The target is the ribonuclease VapC from Pseudomonadota, possibly a single domain of it, and the binder is a 63-residue minibinder. The structures and binding effects described here are all computed, and none has been measured.

Target sequence: MLAIDTNVIVRYLTADHPVQAPQARALIDGHEVFVGTTVLLETEWVLRSAYGYSPVQVGEALRGFAGLPRVTLEDPALAATALDWMGQGMDFADALHLAKAEGCTAFVTFDRPLARAAKRLAQVTIRQP

Starting binder: NKKREANIELAKKLEGANLISKSGADFYIQLADESFEKSLEVQEEYLKKYGTPEQYEIFKKLR

The predicted pose of the binder on its target:
Amino acid sequence: MLAIDTNVIVRYLTADHPVQAPQARALIDGHEVFVGTTVLLETEWVLRSAYGYSPVQVGEALRGFAGLPRVTLEDPALAATALDWMGQGMDFADALHLAKAEGCTAFVTFDRPLARAAKRLAQVTIRQP
Amino acid sequence: NKKREANIELAKKLEGANLISKSGADFYIQLADESFEKSLEVQEEYLKKYGTPEQYEIFKKLR
């Protein structure tokens, strides 16, 4: 199983490089590949900030990637929850942080917009400091 | 929920047919139903373009 970095995923998803995009496709289609949660997080940021993808476009790209036959995510259930919450307007990093807090006594934040969204979407108790 | 149960069964069938990985099945099972349906559309397009005719026909039969 091969671990792949952010740029391999970005080349695969955007097909923006005439040499590297076919190489990324051949790698991902031809091998068992592993994607860590931190790599997934960076991929969302790159697509949004460097490629101008909307939350809808990022969600579609990452859900499609997660469903590829030979792709293994470090934590697929976490990724699914975070992508669903991103589709509801939550920042992806915040969605990952909040989803990982399941099972804790509370999720504590100074961010009022995040606290409001988390109260609507998450089951974990939300506290202000 | 009958729709939730059907989606779980579909994800397991797709894994059994090697059309998605174990990771992909766990991902699909966790998705909201609306997101799951959209993800099936993306997977169908992928298999149409890059999959074998057999993989595409199996996917269509299971869906």

The site is mostly helical. Target residues E60, R63, G64, A66 and G67 lead into a loop at L68 and P69, then a strand from V71 to L73, then a helical stretch presenting P76, A77, A80, L83 and D84. R25 and Q88 also border the site.

## Candidate 1: D26L+F27Y

All told, the D26L+F27Y variant is predicted to bind more strongly than the starting design. Binder L26 lies against target P76 as the aspartate did, plausibly a better nonpolar match. Y27 keeps the old ring's contacts with target R63, A66, P76, A80 and L83, losing A79.

Elsewhere, binder S35 gains a hydrogen bond to R63, K38 meets R63 and V42 meets E60, while Y28 loses G67 and L31 loses R63. Either substitution could be responsible, and both carry forward.

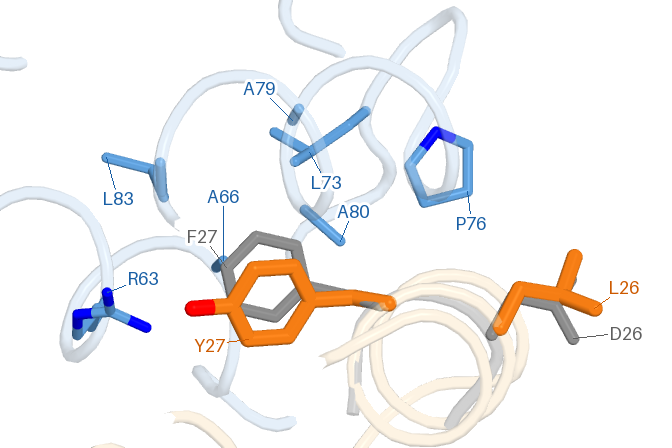
D26L+F27Y near target R63, A66, P76, A80 and L83, with old side chains gray, new ones orange and target residues blue. Here and below, any dashes link polar atoms that lie close in one sampled model; the text goes by what most predictions agree on, which may be fewer bonds.

## Candidate 2: Y27V+Y50Q

The prediction for Y27V+Y50Q is severely impaired binding compared with the best design so far, with no reliable placement on the target. Valine probably cannot span the patch from target R63 to L83 that Y27 covers, and glutamine removes the ring resting on target R25. The two losses can't be separated, and the pair is dropped.

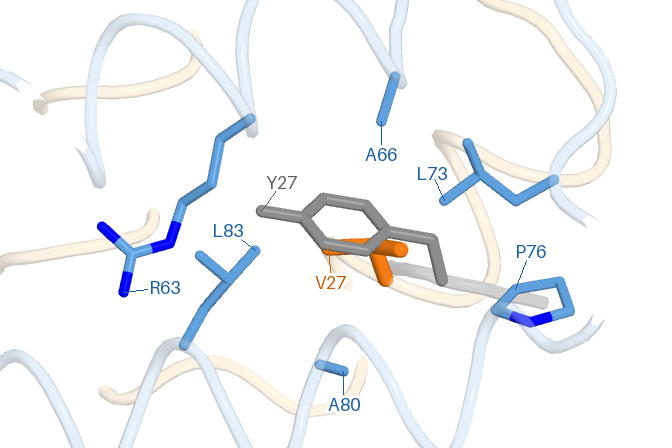
Y27V beside target R63, A66, P76, A80 and L83.

## Candidate 3: Q30P+Q43A

With Q30P+Q43A, the modelled complex seems far more loosely bound, and its geometry is uncertain. In the best design so far, binder Q30 contacts target A77 and A80 and hydrogen-bonds to T81, while Q43 bonds to the backbone of G67. Neither replacement has a side chain that can make those bonds, and proline may disrupt the binder's second helix. Neither is kept.

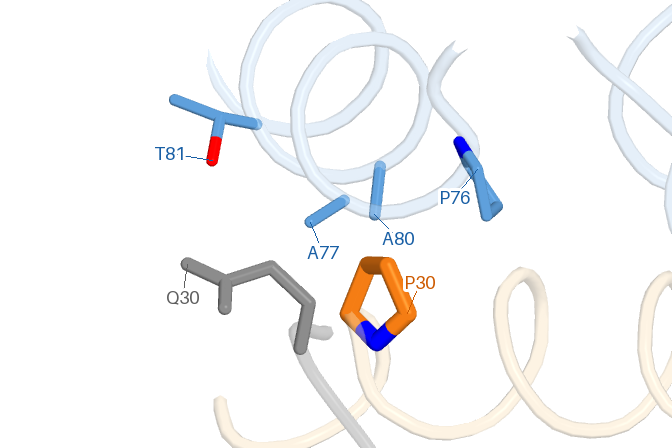
Q30P overlaid on the earlier pose, near target A77, A80 and T81.

## Candidate 4: Q30F+Y46N

Overall, Q30F+Y46N is expected to bind more strongly. Binder F30 retains target A77 but gives up A80 and the T81 hydrogen bond. Y46, in the third helix, had hydrogen bonds to target Y12 and D29 and contact with L68, whereas N46 only grazes G64. Phenylalanine may suit the nonpolar A77 surface, but these thinner contacts don't explain the gain. The pair joins the best design so far.

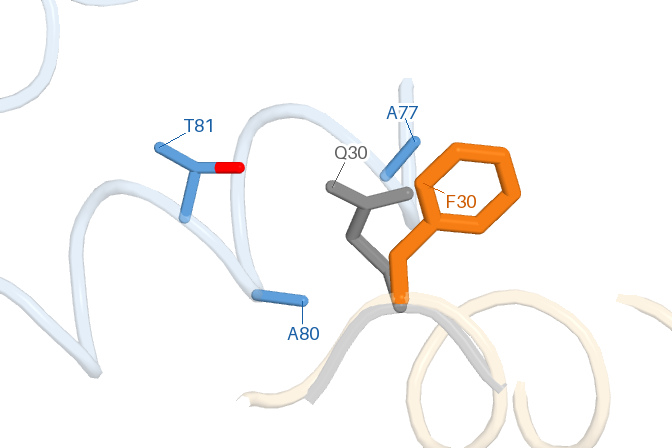
Q30F beside target A77, A80 and T81.

## Candidate 5: L19K+F30P

L19K+F30P gives much poorer predicted binding and no dependable arrangement of the two chains. Binder L19, in a loop, only brushes target G67 and P69, while F30 rests on A77. Both candidates with proline at 30 fare badly, which fits helix disruption, although each carries a second substitution. The pair is discarded.

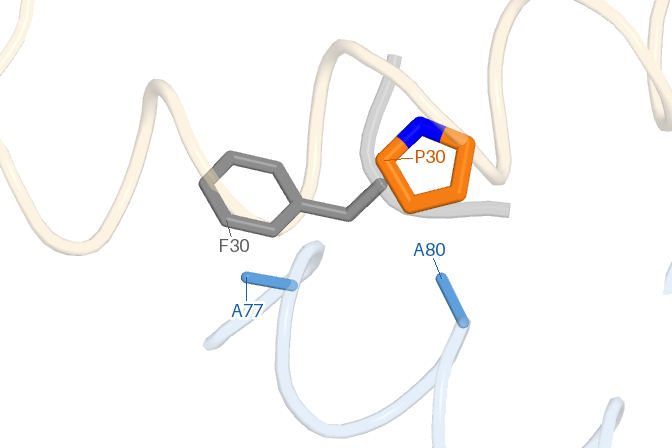
F30P overlaid on the earlier pose, near target A77 and A80.

## Candidate 6: Y27F+K38E

With Y27F+K38E, the computed complex seems much more loosely bound. That is despite binder F27 adding target P76 and A79 to the tyrosine's contacts, E38 forming a salt bridge with R63, which K38 hardly reached, and L31 regaining R63.

The S35–R63 hydrogen bond and V42–E60 contact disappear. Both arrived with Y27 in candidate 1, so the tyrosine may help seat the third helix. Alternatively, E38 may draw R63 away from S35. Y27 and K38 stay.

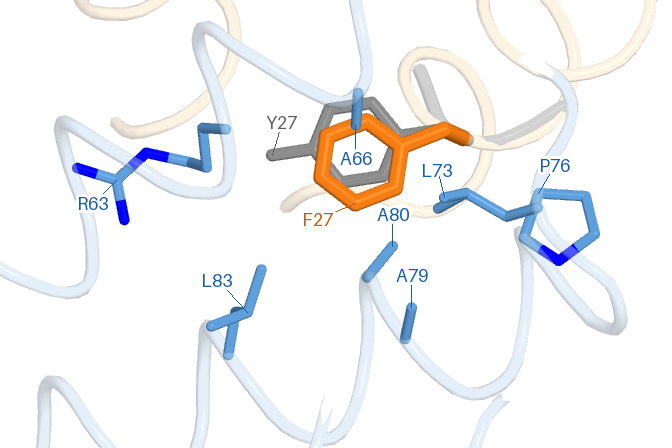
Y27F among target R63, A66, P76, A79, A80 and L83.

## Candidate 7: A32N+Q43K

On balance, A32N+Q43K is predicted to bind more strongly. Binder loop residue 32 keeps its backbone hydrogen bond to target D84, and asparagine adds contact with that residue. K43 still bonds to the G67 backbone, though it loses glutamine's additional packing there. The added D84 contact may help, as may a charged donor facing a backbone carbonyl. Both enter the best design so far.

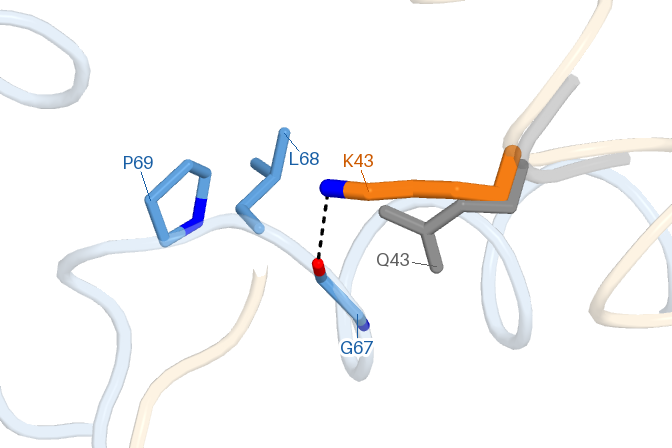
Q43K beside target G67, L68 and P69.

## Candidate 8: I20M+Y27W

The modelled result for I20M+Y27W is sharply impaired binding, without a trustworthy pose. Binder I20 sits against target G67, and Y27 against R63, A66, A80 and L83. Tryptophan may be too bulky for that space, or flexible methionine may seat the loop less well. Both are rejected.

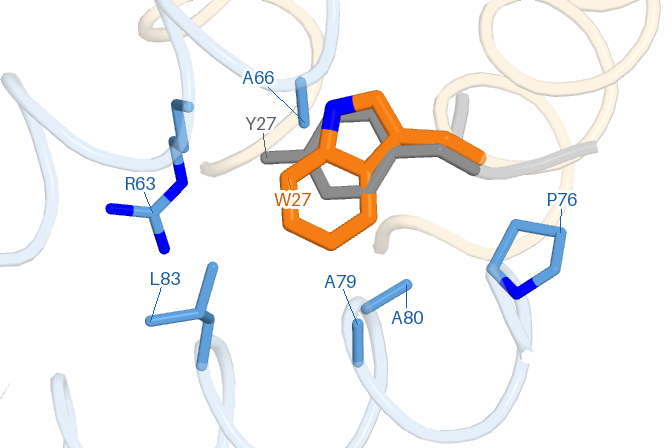
Y27W among target R63, A66, P76, A80 and L83.

## Candidate 9: L31Q+K43Y

With L31Q+K43Y, the predicted complex seems far looser, and the binder's position is unresolved. Glutamine puts a polar group where binder L31 meets the methyl group of target A80. Tyrosine may be poorly shaped to replace K43's bond to the G67 backbone. Neither carries forward.

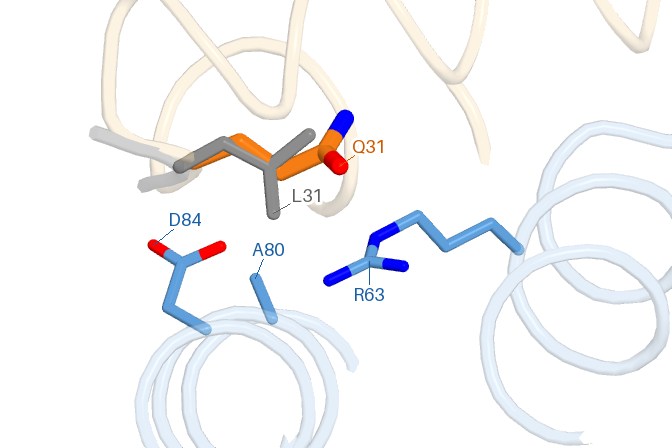
L31Q near target R63, A80 and D84.

## Candidate 10: N18D+G24A

Taken together, N18D+G24A is expected to bind much more weakly, with no convincing docked structure. Binder N18 only skims target P69, and G24 only skims A66, so lost contacts don't explain it. Perhaps the second helix has no room for a methyl group at 24. The pair is set aside.

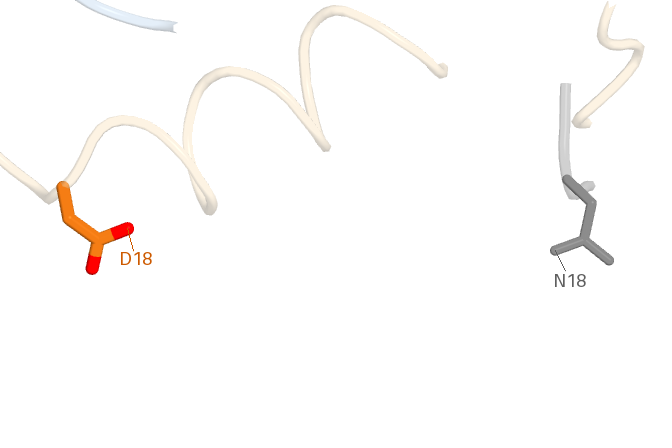
N18D overlaid on the earlier pose, with no target residue close enough to draw.

## Candidate 11: S23D+F30L

Predicted binding for S23D+F30L is heavily impaired, and no binding mode is clear. Binder S23 lies against target T72 and hydrogen-bonds to the L73 backbone. Aspartate brings bulk and charge to that close approach, while leucine may cover A77 less well than F30. Both are left behind.

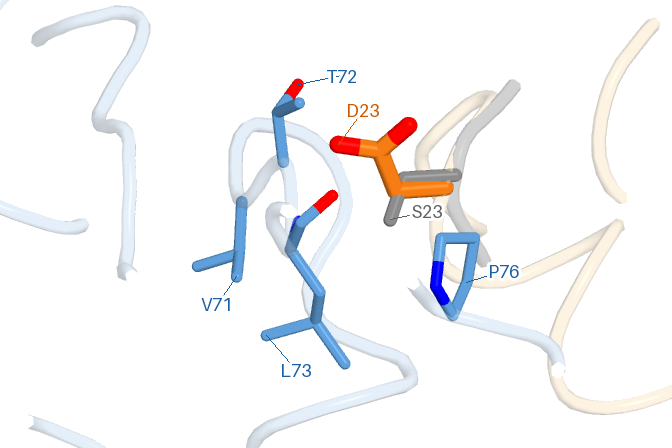
S23D overlaid on the earlier pose, near target V71, T72 and L73.

## Candidate 12: L31Y+S39F

With L31Y+S39F, the modelled complex seems much less tightly bound and has no well-defined pose. Both substitutions add rings, one where binder L31 meets target A80 and the other where S39 just reaches R63. Crowding at either spot is plausible, and neither is adopted.

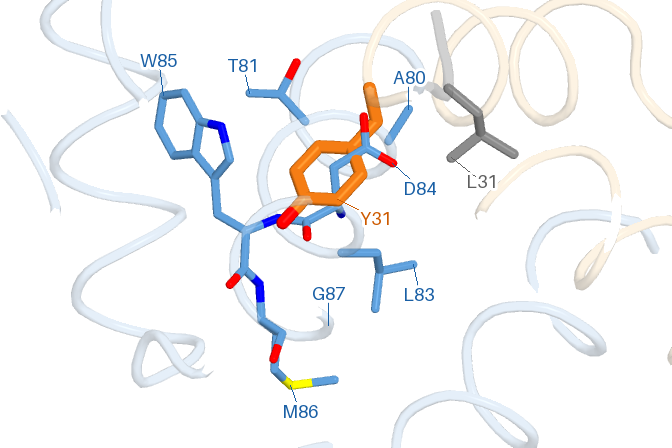
L31Y overlaid on the earlier pose, near target A80, L83 and D84.

## Candidate 13: Y27N+F30W

In sum, Y27N+F30W is predicted to bind far more weakly, and cannot be placed reliably. Asparagine removes the binder's ring from target R63, A66, A80 and L83, probably leaving nonpolar surface uncovered. Tryptophan may also overfill the spot beside A77. Y27 and F30 remain.

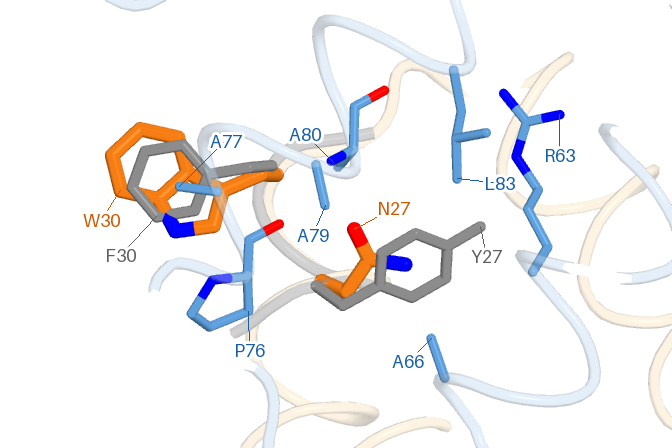
Y27N+F30W near target R63, A66, A77, A80 and L83.

## Candidate 14: N18H+S39L

The computed outcome for N18H+S39L is greatly impaired binding, with the docking left uncertain. Binder N18 and S39 make only marginal contact with target P69 and R63, respectively. As in candidate 12, a larger residue at 39 might push the third helix away, though histidine could contribute too. The pair is dropped.

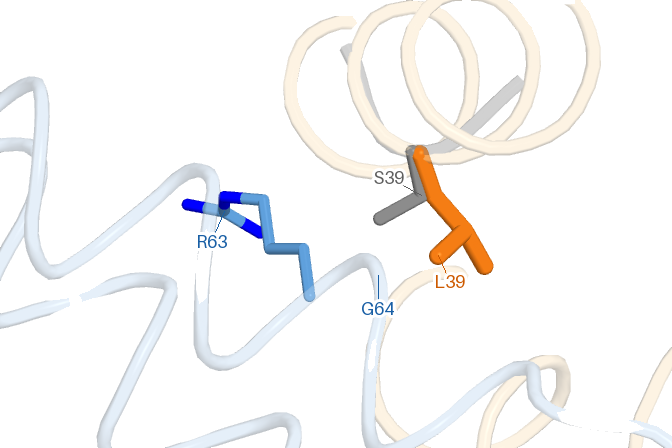
S39L overlaid on the earlier pose, near target R63 and G64.

## Candidate 15: K38W+S39W

With K38W+S39W, the predicted complex seems far less secure, and no credible pose emerges. Both original binder residues sit at the fringe of target R63. Two tryptophans could crowd this arginine and disturb its contacts with binder Y27 and S35. Neither is retained.

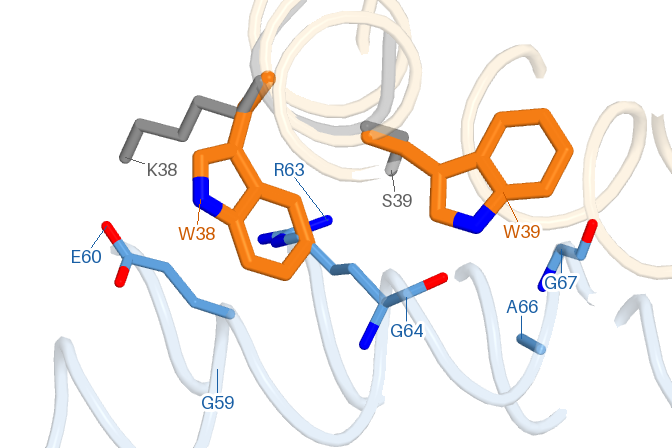
K38W+S39W overlaid on the earlier pose, near target E60, R63 and G64.

## Candidate 16: L19F+Y28W

Altogether, L19F+Y28W is expected to bind much more weakly, in no clear orientation. Binder L19 and Y28 each graze target G67, and L19 also grazes P69. Such light contacts don't account for the drop, though larger rings might clash or disturb the binder's own fold. Both are discarded.

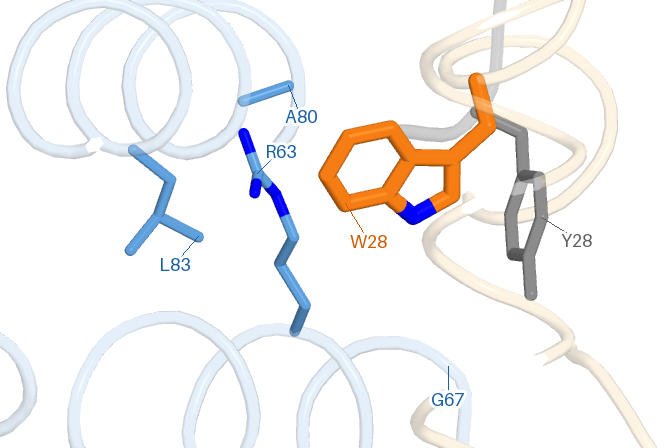
Y28W near target R63, G67, A80 and L83.

## Candidate 17: L31Y+K43R

Modelling of L31Y+K43R shows severely impaired binding and no dependable pose. Arginine keeps binder K43's charge, but its broader tip may fit the target G67 backbone poorly. Tyrosine at 31, beside target A80, also features in candidate 12, making it a suspect without isolating it. The pair is not kept.

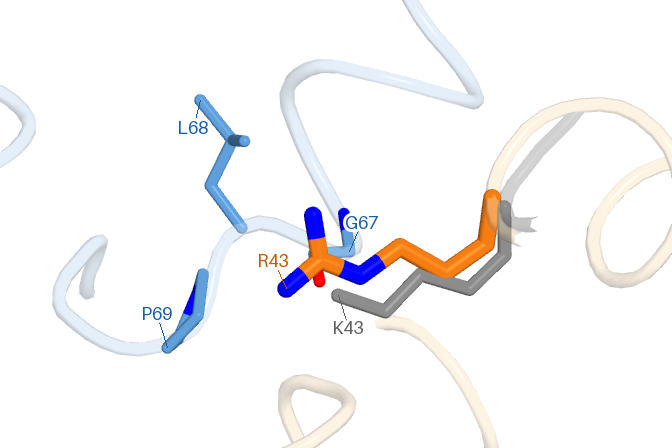
K43R overlaid on the earlier pose, near target G67, L68 and P69.

## The final design

The best design overall is candidate 7, carrying D26L+F27Y+Q30F+A32N+Q43K+Y46N. Its interface is modelled with confidence, and it is predicted to bind far better than the starting design.

Final binder: NKKREANIELAKKLEGANLISKSGALYYIFLNDESFEKSLEVKEENLKKYGTPEQYEIFKKLR

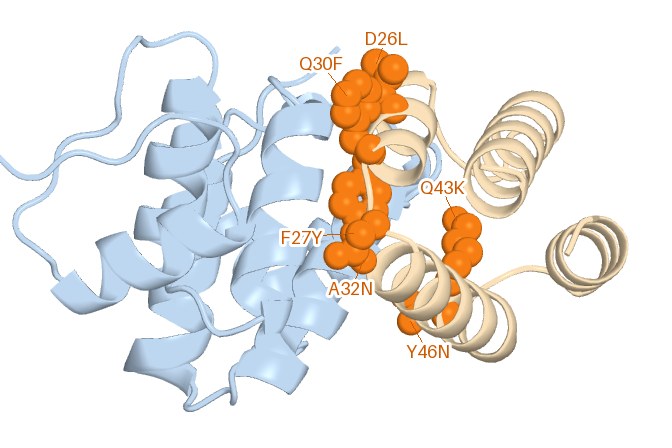
The whole final complex, with the target pale blue, the binder pale orange and side chains that differ from the start as orange spheres.

## What this target wants

Every substitution was tried in a pair, so preferences at single positions are inferences. The predictions favor a tyrosine at binder position 27, against target R63, A66, A80 and L83. Around it they favor nonpolar side chains: L26 on target P76, F30 on A77 and L31 on A80.

Polar anchors flank that core. Binder S21 bonds to the backbone at target P69 and V71, and S23 to that of L73. N32 and S35 hold target D84, with S35 also bonding to R63, and K43 bonds to the G67 backbone. Binder I20, V42 and Y50 add packing against G67, E60 and R25, respectively.

The predictions disfavor pairs that replace Y27 or L31, put proline at 30, add charge at 23, or enlarge lightly contacting residues such as G24, Y28 and S39. They also caution against judging by contacts alone, since a candidate that gains a salt bridge is predicted to bind much worse, while one that sheds hydrogen bonds is predicted to bind better.